The nanobody covered a loop-rich surface of the enamine deaminase RidA, where exposed backbone and hydrophobic patches lay among charged side chains. Its CDR3 loop ran across most of this surface, while CDR2 and the framework met one edge.

Target sequence: MTAKRTLVSSGSDFESTVGYSRAVRIGAHVAVAGTTGNGPTGDIAAQTRDALRRIEIALHEAGATLADVIRTRIFVTDISRWREVGAVHAEVFGDIRPVATMVEVAALIAPELMVEIEADAYVAS

Starting binder sequence: QVQLQESGGGLVQAGGSLRLSCAASGTTISGFSAGWYRQAPGKEREFVATITSDGSTLYADSVKGRFTISRDNAKNTVYLQMNSLKPEDTAVYYCAVYDLGDGGSFPTEMYWGQGTQVTVSS

Modelled complex:
């Protein structure tokens, strides 16, 4: 039996052009696409907080919550500021404690963006 | 149809100034971030400056202190004031406006102008 594949849309015109979704759910598994956040230029903590807020919305649309998150991957443009990102991650995930990765990348899609986060969730019955 | 039209380029001597304009039609840019990029022959396009919809700015290190980005939402126009120009600033300058939407890896909208040539002679 094949588990139903549910797609959560971002609303972007580029979804069909590039072939992507905001989130995908198959059975208990939910994957949330790389997500950036709003914030003043240079404020990586604000961007992190807003990215995680947007991830929570996508999880909810897929029938999951932050408590279901098992993995985060964090892409930053300045790894020396990892403590600012980590502090926000702890505010959100301090009791949930998913496995996490943080790495530096050369660029994100826009020059003001400092952080992008993807998340995997598993909804236990 | 959304179109961006750059103007204000030209030939200028080193130490001089130019003001580039980017006039948008077919959409209202007040909700967009806007930026300037440049490309010299044989080189990759590089970031110059961006201004967010709320007015926050970011500059490439090579232009900081010399260039100023601004926007006039009532005129649907973005500007780049370029002072203390150097021969190394010679390039085609492109305007872009973009909306990152709800923060995916891809923008929800992105538009580019056709470019305007800036040539700085020594």
């Amino acid at each position: 039996m094949t588990a139903k594949r549910t797609l959560v849309s971002s609303g972007s015109d580029f979804e069909s052009t590039v072939g992507y979704s905001r989130a995908v759910r198959i059975g208990a598994h939910v994957a949330v696409a790389g997500t950036t956040g709003n914030g003043p230029t240079g404020d990586i903590a604000a961007q992190t907080r807003d990215a995680l807020r947007r991830i929570e919305i996508a999880l909810h649309e897929a029938g999951a919550t932050l408590a279901d998150v098992i993995r985060t991957r964090i892409f930053v443009t300045d790894i020396s500021r990892w403590r600012e990102v980590g502090a926000v991650h702890a505010e959100v995930f301090g009791d949930i404690r998913p496995v996490a990765t943080m790495v530096e990348v050369a660029a994100l899609i826009a020059p003001e963006l400092m952080v992008e986060i993807e998340a995997d969730a598993y909804v236990a019955s | 149809q959304v179109q961006l039209q750059e103007s204000g380029g030209g030939l200028v001597q080193a130490g001089g100034s130019l003001r580039l304009s980017c006039a948008a039609s077919g959409t209202t840019i007040s909700g967009f971030s806007a930026g300037w990029y440049r490309q010299a022959p044989g080189k990759e396009r590089e970031f110059v400056a961006t201004i967010t919809s709320d007015g926050s700015t970011l500059y490439a290190d090579s232009v900081k202190g010399r260039f100023t980005i601004s926007r006039d939402n009532a005129k649907n126009t973005v500007y780049l004031q370029m002072n203390s120009l150097k021969p190394e600033d010679t390039a085609v300058y492109y305007c872009a406006v973009y909306d990152l939407g709800d923060g995916g890896s891809f923008p929800t909208e992105m538009y580019w102008g056709q470019g305007t040539q800036v040539t700085v002679s020594s």

All structures and effects of substitutions described here were computed, not measured. Residues are numbered sequentially along each chain, not by an antibody scheme, and each mutant was compared with its parent, the best design up to that point.

## Mutant 1: S33N

I'd call S33N a predicted winner for binding. In CDR1, Ser33 had only grazed target Glu112, whereas asparagine hydrogen-bonded to it, probably thanks to its longer reach. Binder Thr50 also settled against that glutamate. This mutant became the parent.

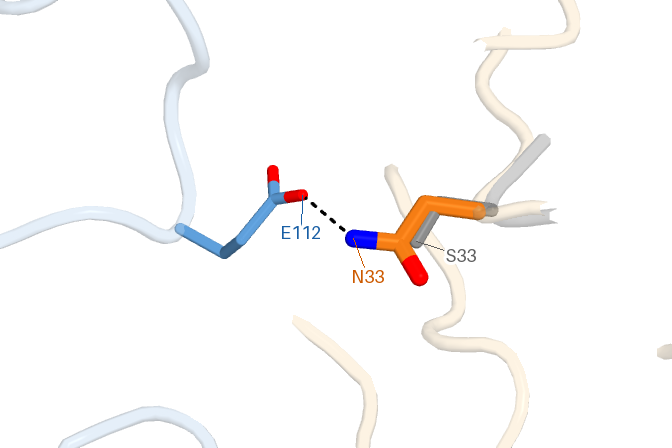
S33N beside target Glu112, with the old side chain gray, the new one orange and the target blue. These views use one predicted model apiece and draw its polar contacts as dashes; some don't hold up in repeat predictions, and the text doesn't count them.

## Mutant 2: F32K and E109S

Bearing F32K and E109S, the binder was predicted to bind more strongly. Neither residue at CDR1 position 32 made lasting target contact, and CDR3 Ser109 merely brushed target Asp13 and Phe14, where glutamate had brushed Phe14. Elsewhere, binder Asp102 gained a salt bridge to target Arg22, and the backbones of binder Pro107 and Thr108 bonded to target Ser12 and Asp13, respectively. Both substitutions were kept.

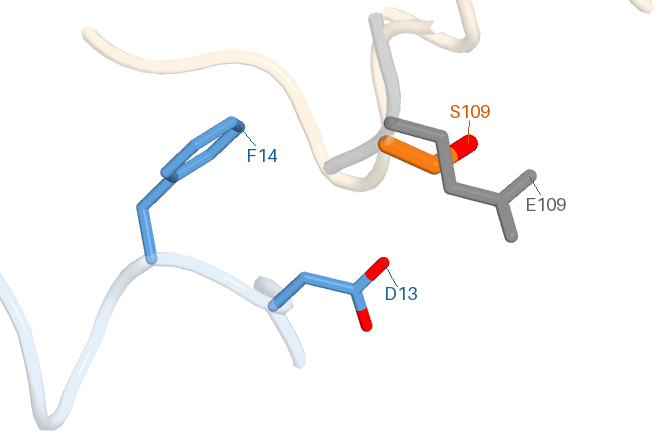
E109S with target Asp13 and Phe14.

## Mutant 3: L58V and G103Y

Consider L58V with G103Y, which together worsened modelled binding. Tyr103 kept glycine's hydrogen bonds to target Thr36 and added contacts with target Ser10, Tyr20, Arg22 and Thr35. In CDR2, Val58 traded target Pro111 for Glu112, and binder Ser56 lost target Pro40 and Thr41. Those losses may have outweighed the gains, but neither substitution was tested alone. Both were dropped.

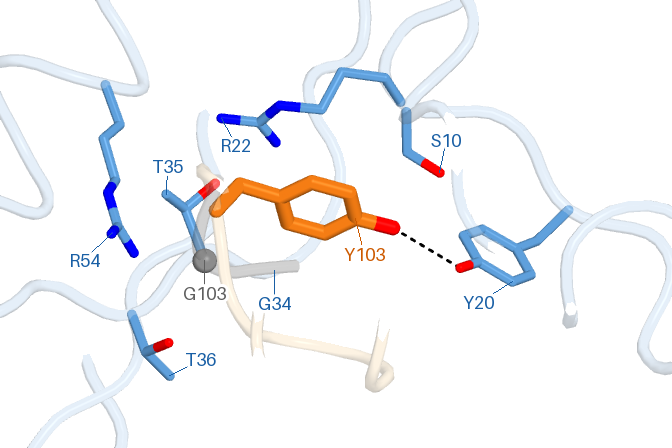
G103Y among target Ser10, Tyr20, Arg22, Thr35 and Thr36.

## Mutant 4: S109E

As for S109E, the binder ended up with about the parent's predicted affinity. The restored glutamate skimmed target Phe14, and binder Thr108 lost its backbone bond to target Asp13. This reversal suggested that F32K had supplied the earlier gain, though no direct contact explained how. The parent kept Ser109.

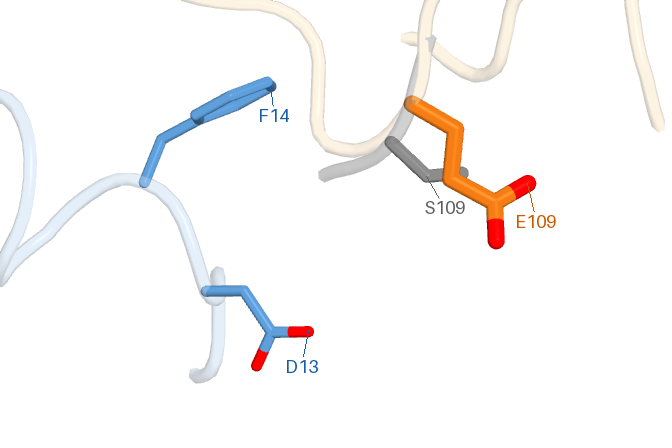
S109E next to target Asp13 and Phe14.

## Mutant 5: S105H and T108H

Computed affinity following S105H and T108H stayed near the parent's. Like serine, His105 bonded to target Gly34 and Glu116, and it also leaned on the latter. His108 retained threonine's contacts and added hydrogen bonds to the backbone of target Ser10 and Gly11. The extra CDR3 contacts brought no net benefit, and the pair was set aside.

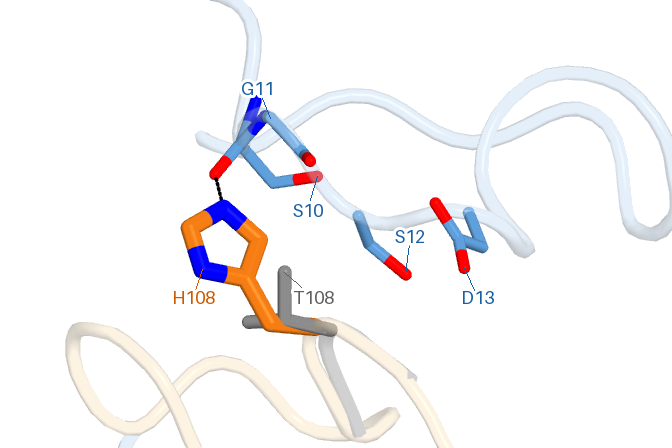
T108H alongside target Ser10, Gly11, Ser12 and Asp13.

## Mutant 6: D102E

The binder with D102E was expected to bind about as avidly as the parent. Asp102 had formed a salt bridge with target Arg22 and backbone hydrogen bonds to target Arg22 and Arg54, while the longer glutamate made only glancing contacts. Why that loss cost so little was unclear. Aspartate stayed.

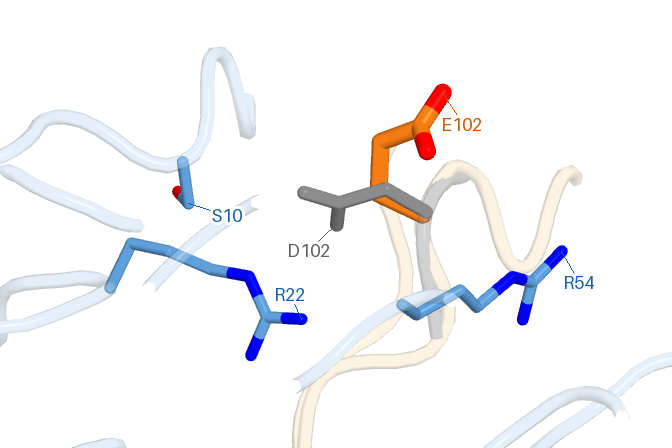
D102E with target Ser10, Arg22 and Arg54.

## Mutant 7: S105G

I'd call S105G a winner for predicted binding. Glycine gave up serine's hydrogen bond to target Glu116 but kept the backbone bond to target Gly34. Binder Leu100 gained contacts with target Arg54 and Glu112, and binder Asp102 came to rest on that arginine, while binder Gly103 released target Thr36. Glycine's backbone freedom plausibly let CDR3 reseat. The substitution was carried forward.

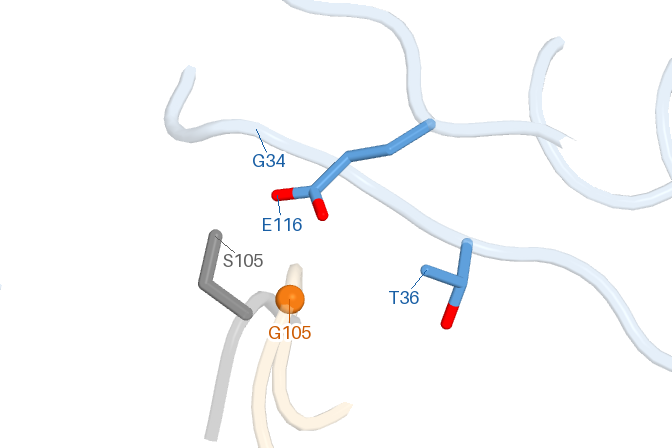
S105G near target Gly34, Thr36 and Glu116.

## Mutant 8: G104N

With G104N, the binder was modelled as binding less strongly. Gly104 had held target Thr36 through backbone hydrogen bonds; asparagine instead lay against target Ser10, Tyr20 and Arg22. Binder Leu100 and Asp102 lost their newly gained contacts, suggesting that making room for a side chain displaced the loop. Glycine was retained.

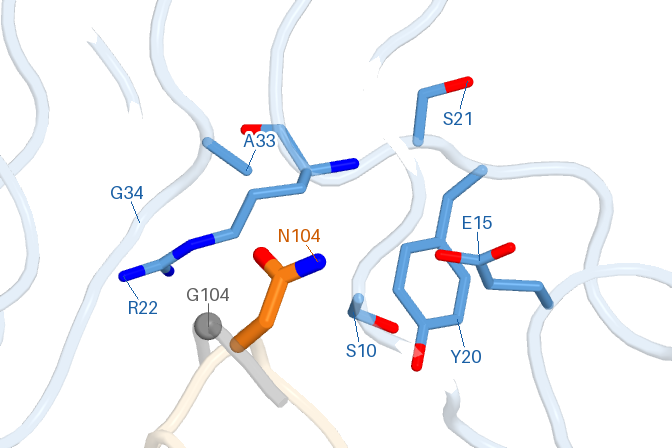
G104N among target Ser10, Tyr20 and Arg22.

## Mutant 9: P107M

Consider P107M, which weakened computed binding. Pro107 had rested on target Phe14 and Ile109, with its backbone bonded to target Ser12. Methionine kept Ile109 and reached target Ala110 but lost the other partners. Proline's rigid ring probably helped shape this stretch of CDR3, and it stayed.

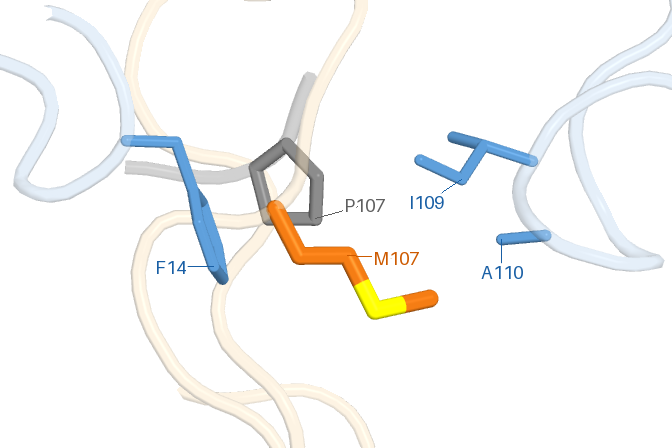
P107M with target Phe14, Ile109 and Ala110.

## Mutant 10: G104Q

As for G104Q, the binder ended up worse in predicted binding. Glutamine touched target Ser10 and Tyr20 but forfeited glycine's bonds to target Thr36, whose backbone paired with binder Gly103 instead. The longer amide apparently shifted the loop much as asparagine had, and it was discarded.

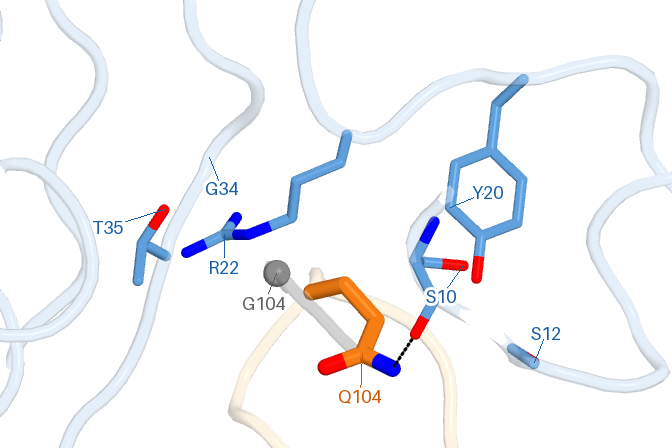
G104Q near target Ser10, Tyr20 and Arg22.

## Mutant 11: D102E

Predicted affinity following D102E, now in the parent carrying Gly105, decreased. Glutamate formed a salt bridge with target Arg53 in place of Arg22 and no longer lay against target Arg54. Since the same substitution had been neutral earlier, the reseated loop may have depended more on aspartate's shorter reach. Asp102 remained.

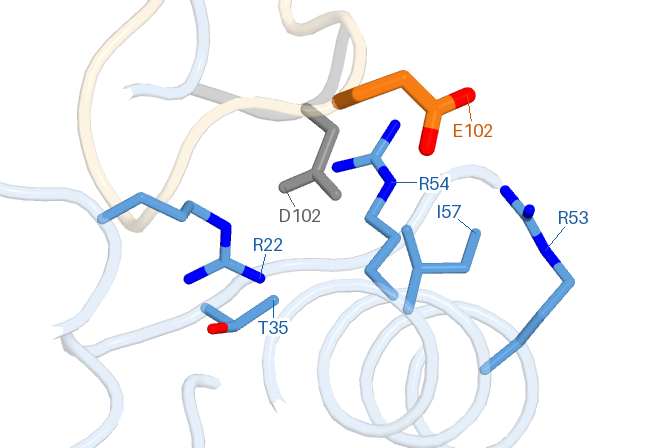
D102E among target Arg22, Arg53 and Arg54.

## Mutant 12: F106L

The binder with F106L was expected to bind less avidly than the parent. In CDR3, Phe106 had covered target Val18 and Tyr20; leucine kept Tyr20 but exchanged Val18 for target Ile109. Binder Gly103 also lost its bond to that tyrosine. A broad aromatic ring seemed to fit this patch better, and phenylalanine was kept.

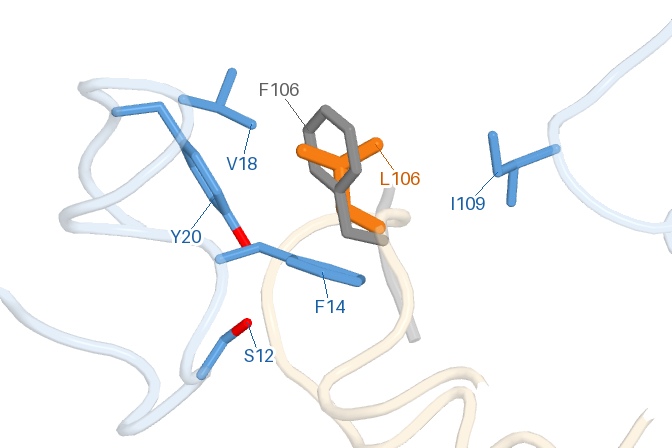
F106L beside target Val18, Tyr20 and Ile109.

## Mutant 13: M110V

I'd call M110V neutral for predicted binding. Late in CDR3, methionine and valine both lay against target Phe14, suggesting that a smaller hydrophobic side chain sufficed. The parent was unchanged.

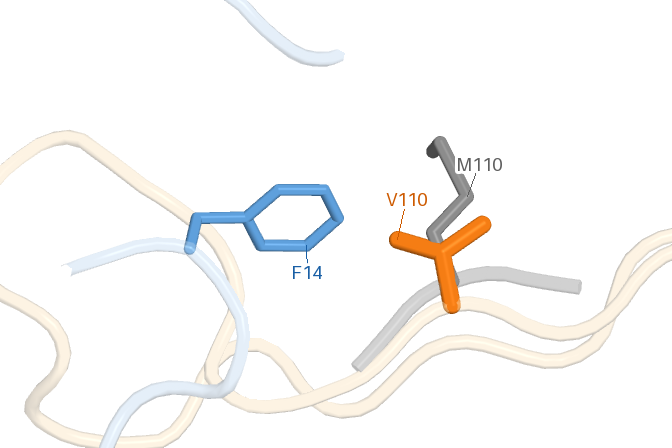
M110V with target Phe14.

## Mutant 14: G104K

Bearing G104K, the binder was predicted to bind far less strongly. Like the amides, lysine lost this position's bonds to target Thr36 and pressed on target Ser10 and Tyr20. It also put a positive charge beside target Arg22, and repulsion probably deepened the penalty. It was rejected.

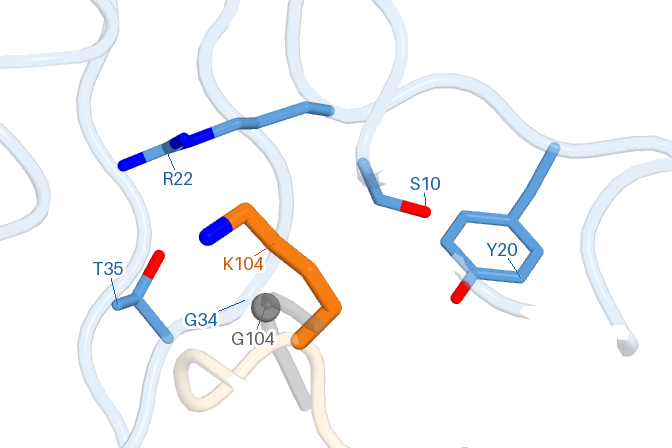
G104K among target Ser10, Tyr20 and Arg22.

## Mutant 15: N33R

Consider N33R, which greatly worsened modelled binding. Arginine replaced asparagine's hydrogen bond to target Glu112 with a salt bridge. However, binder Thr57 lost target Thr41, and binder Leu100 lost target Arg54 and Ala110. The bulky side chain may have pushed neighbouring loops away despite its complementary charge. Asn33 stayed.

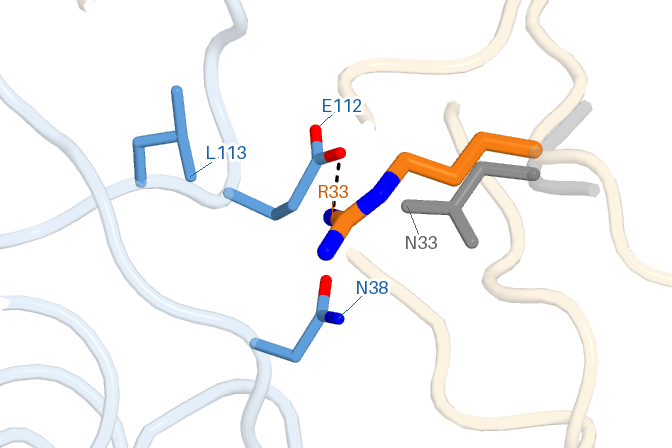
N33R near target Asn38, Glu112 and Leu113.

## Mutant 16: D102F

As for D102F, the binder came out with weaker computed binding. The ring lay against target Arg22, Arg54 and Ile57 but could not reproduce aspartate's salt bridge, and binder Gly104 let go of target Thr36. Hydrophobic contact seemed a poor replacement for charge at this basic patch, and aspartate was retained.

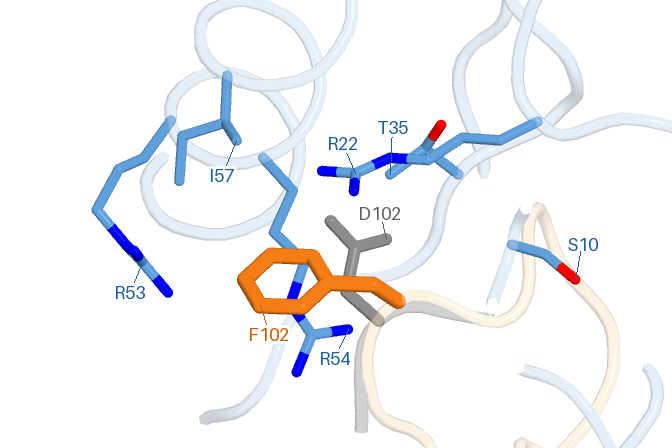
D102F with target Arg22, Arg54 and Ile57.

## Mutant 17: T57V

Modelled affinity following T57V was maintained. This CDR2 position bonded to target Thr41 through its backbone before and after, which likely made threonine's hydroxyl dispensable. Valine was not adopted.

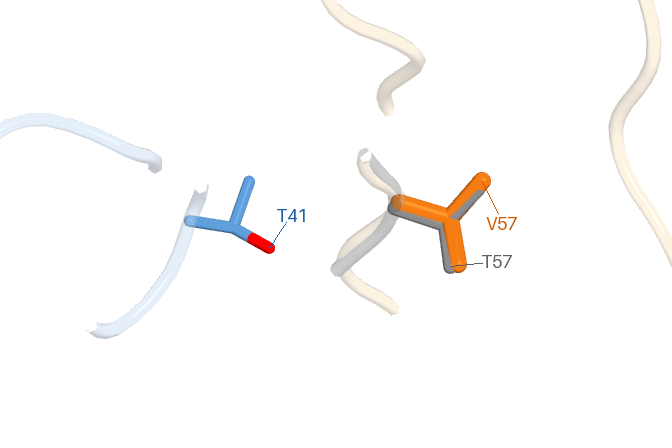
T57V beside target Thr41.

## Mutant 18: Y98F and D102N

The binder with Y98F and D102N was expected to bind far less avidly than the parent. Lacking tyrosine's hydroxyl, Phe98 lost the hydrogen bond to target Glu112 and rested on target Ala110. Neutral Asn102 met target Arg22 through a backbone bond instead of a salt bridge. Either CDR3 loss could have mattered, and their shares could not be separated. Neither substitution was kept.

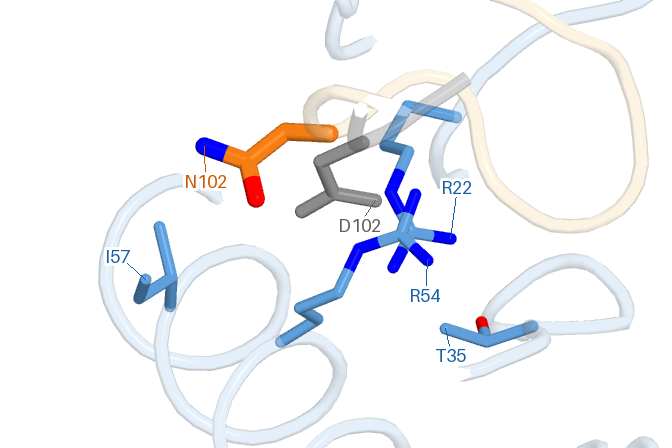
D102N among target Arg22, Thr35, Arg54 and Ile57.

## The resulting design and the target's preferences

The best design carried F32K, S33N, S105G and E109S. It was predicted to bind far better than the starting binder, with a confidently modelled interface.

Final binder sequence: QVQLQESGGGLVQAGGSLRLSCAASGTTISGKNAGWYRQAPGKEREFVATITSDGSTLYADSVKGRFTISRDNAKNTVYLQMNSLKPEDTAVYYCAVYDLGDGGGFPTSMYWGQGTQVTVSS

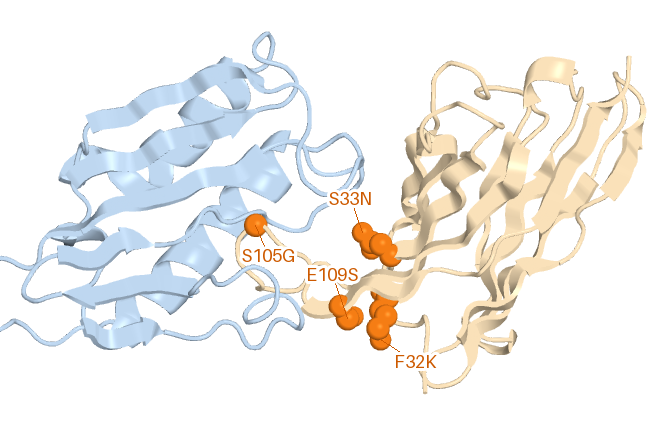
The whole final complex, with the target pale blue, the binder pale orange and side chains that differ from the start as orange spheres.

The predictions favored a glycine-rich CDR3 lying backbone to backbone with target Gly34 and Thr36. In the binder, glycine beat serine at position 105 and every replacement tried at 104. Around that stretch, they favored the short acid Asp102 facing target Arg22, aromatic Phe106 over target Val18 and Tyr20, and Pro107 against target Phe14 and Ile109. Target Glu112 was best served by neutral hydrogen-bond donors, namely binder Asn33 and, less certainly, Tyr98. Binder Lys32 seemed worth keeping, while positions 57, 109 and 110 tolerated the alternatives tried.

The predictions disfavored side chains at binder position 104, especially a positive one, as well as arginine at 33 and loss of the acid at 102. Added contacts often failed to help, particularly when binder Leu100 lost its hold on target Arg54 or Glu112.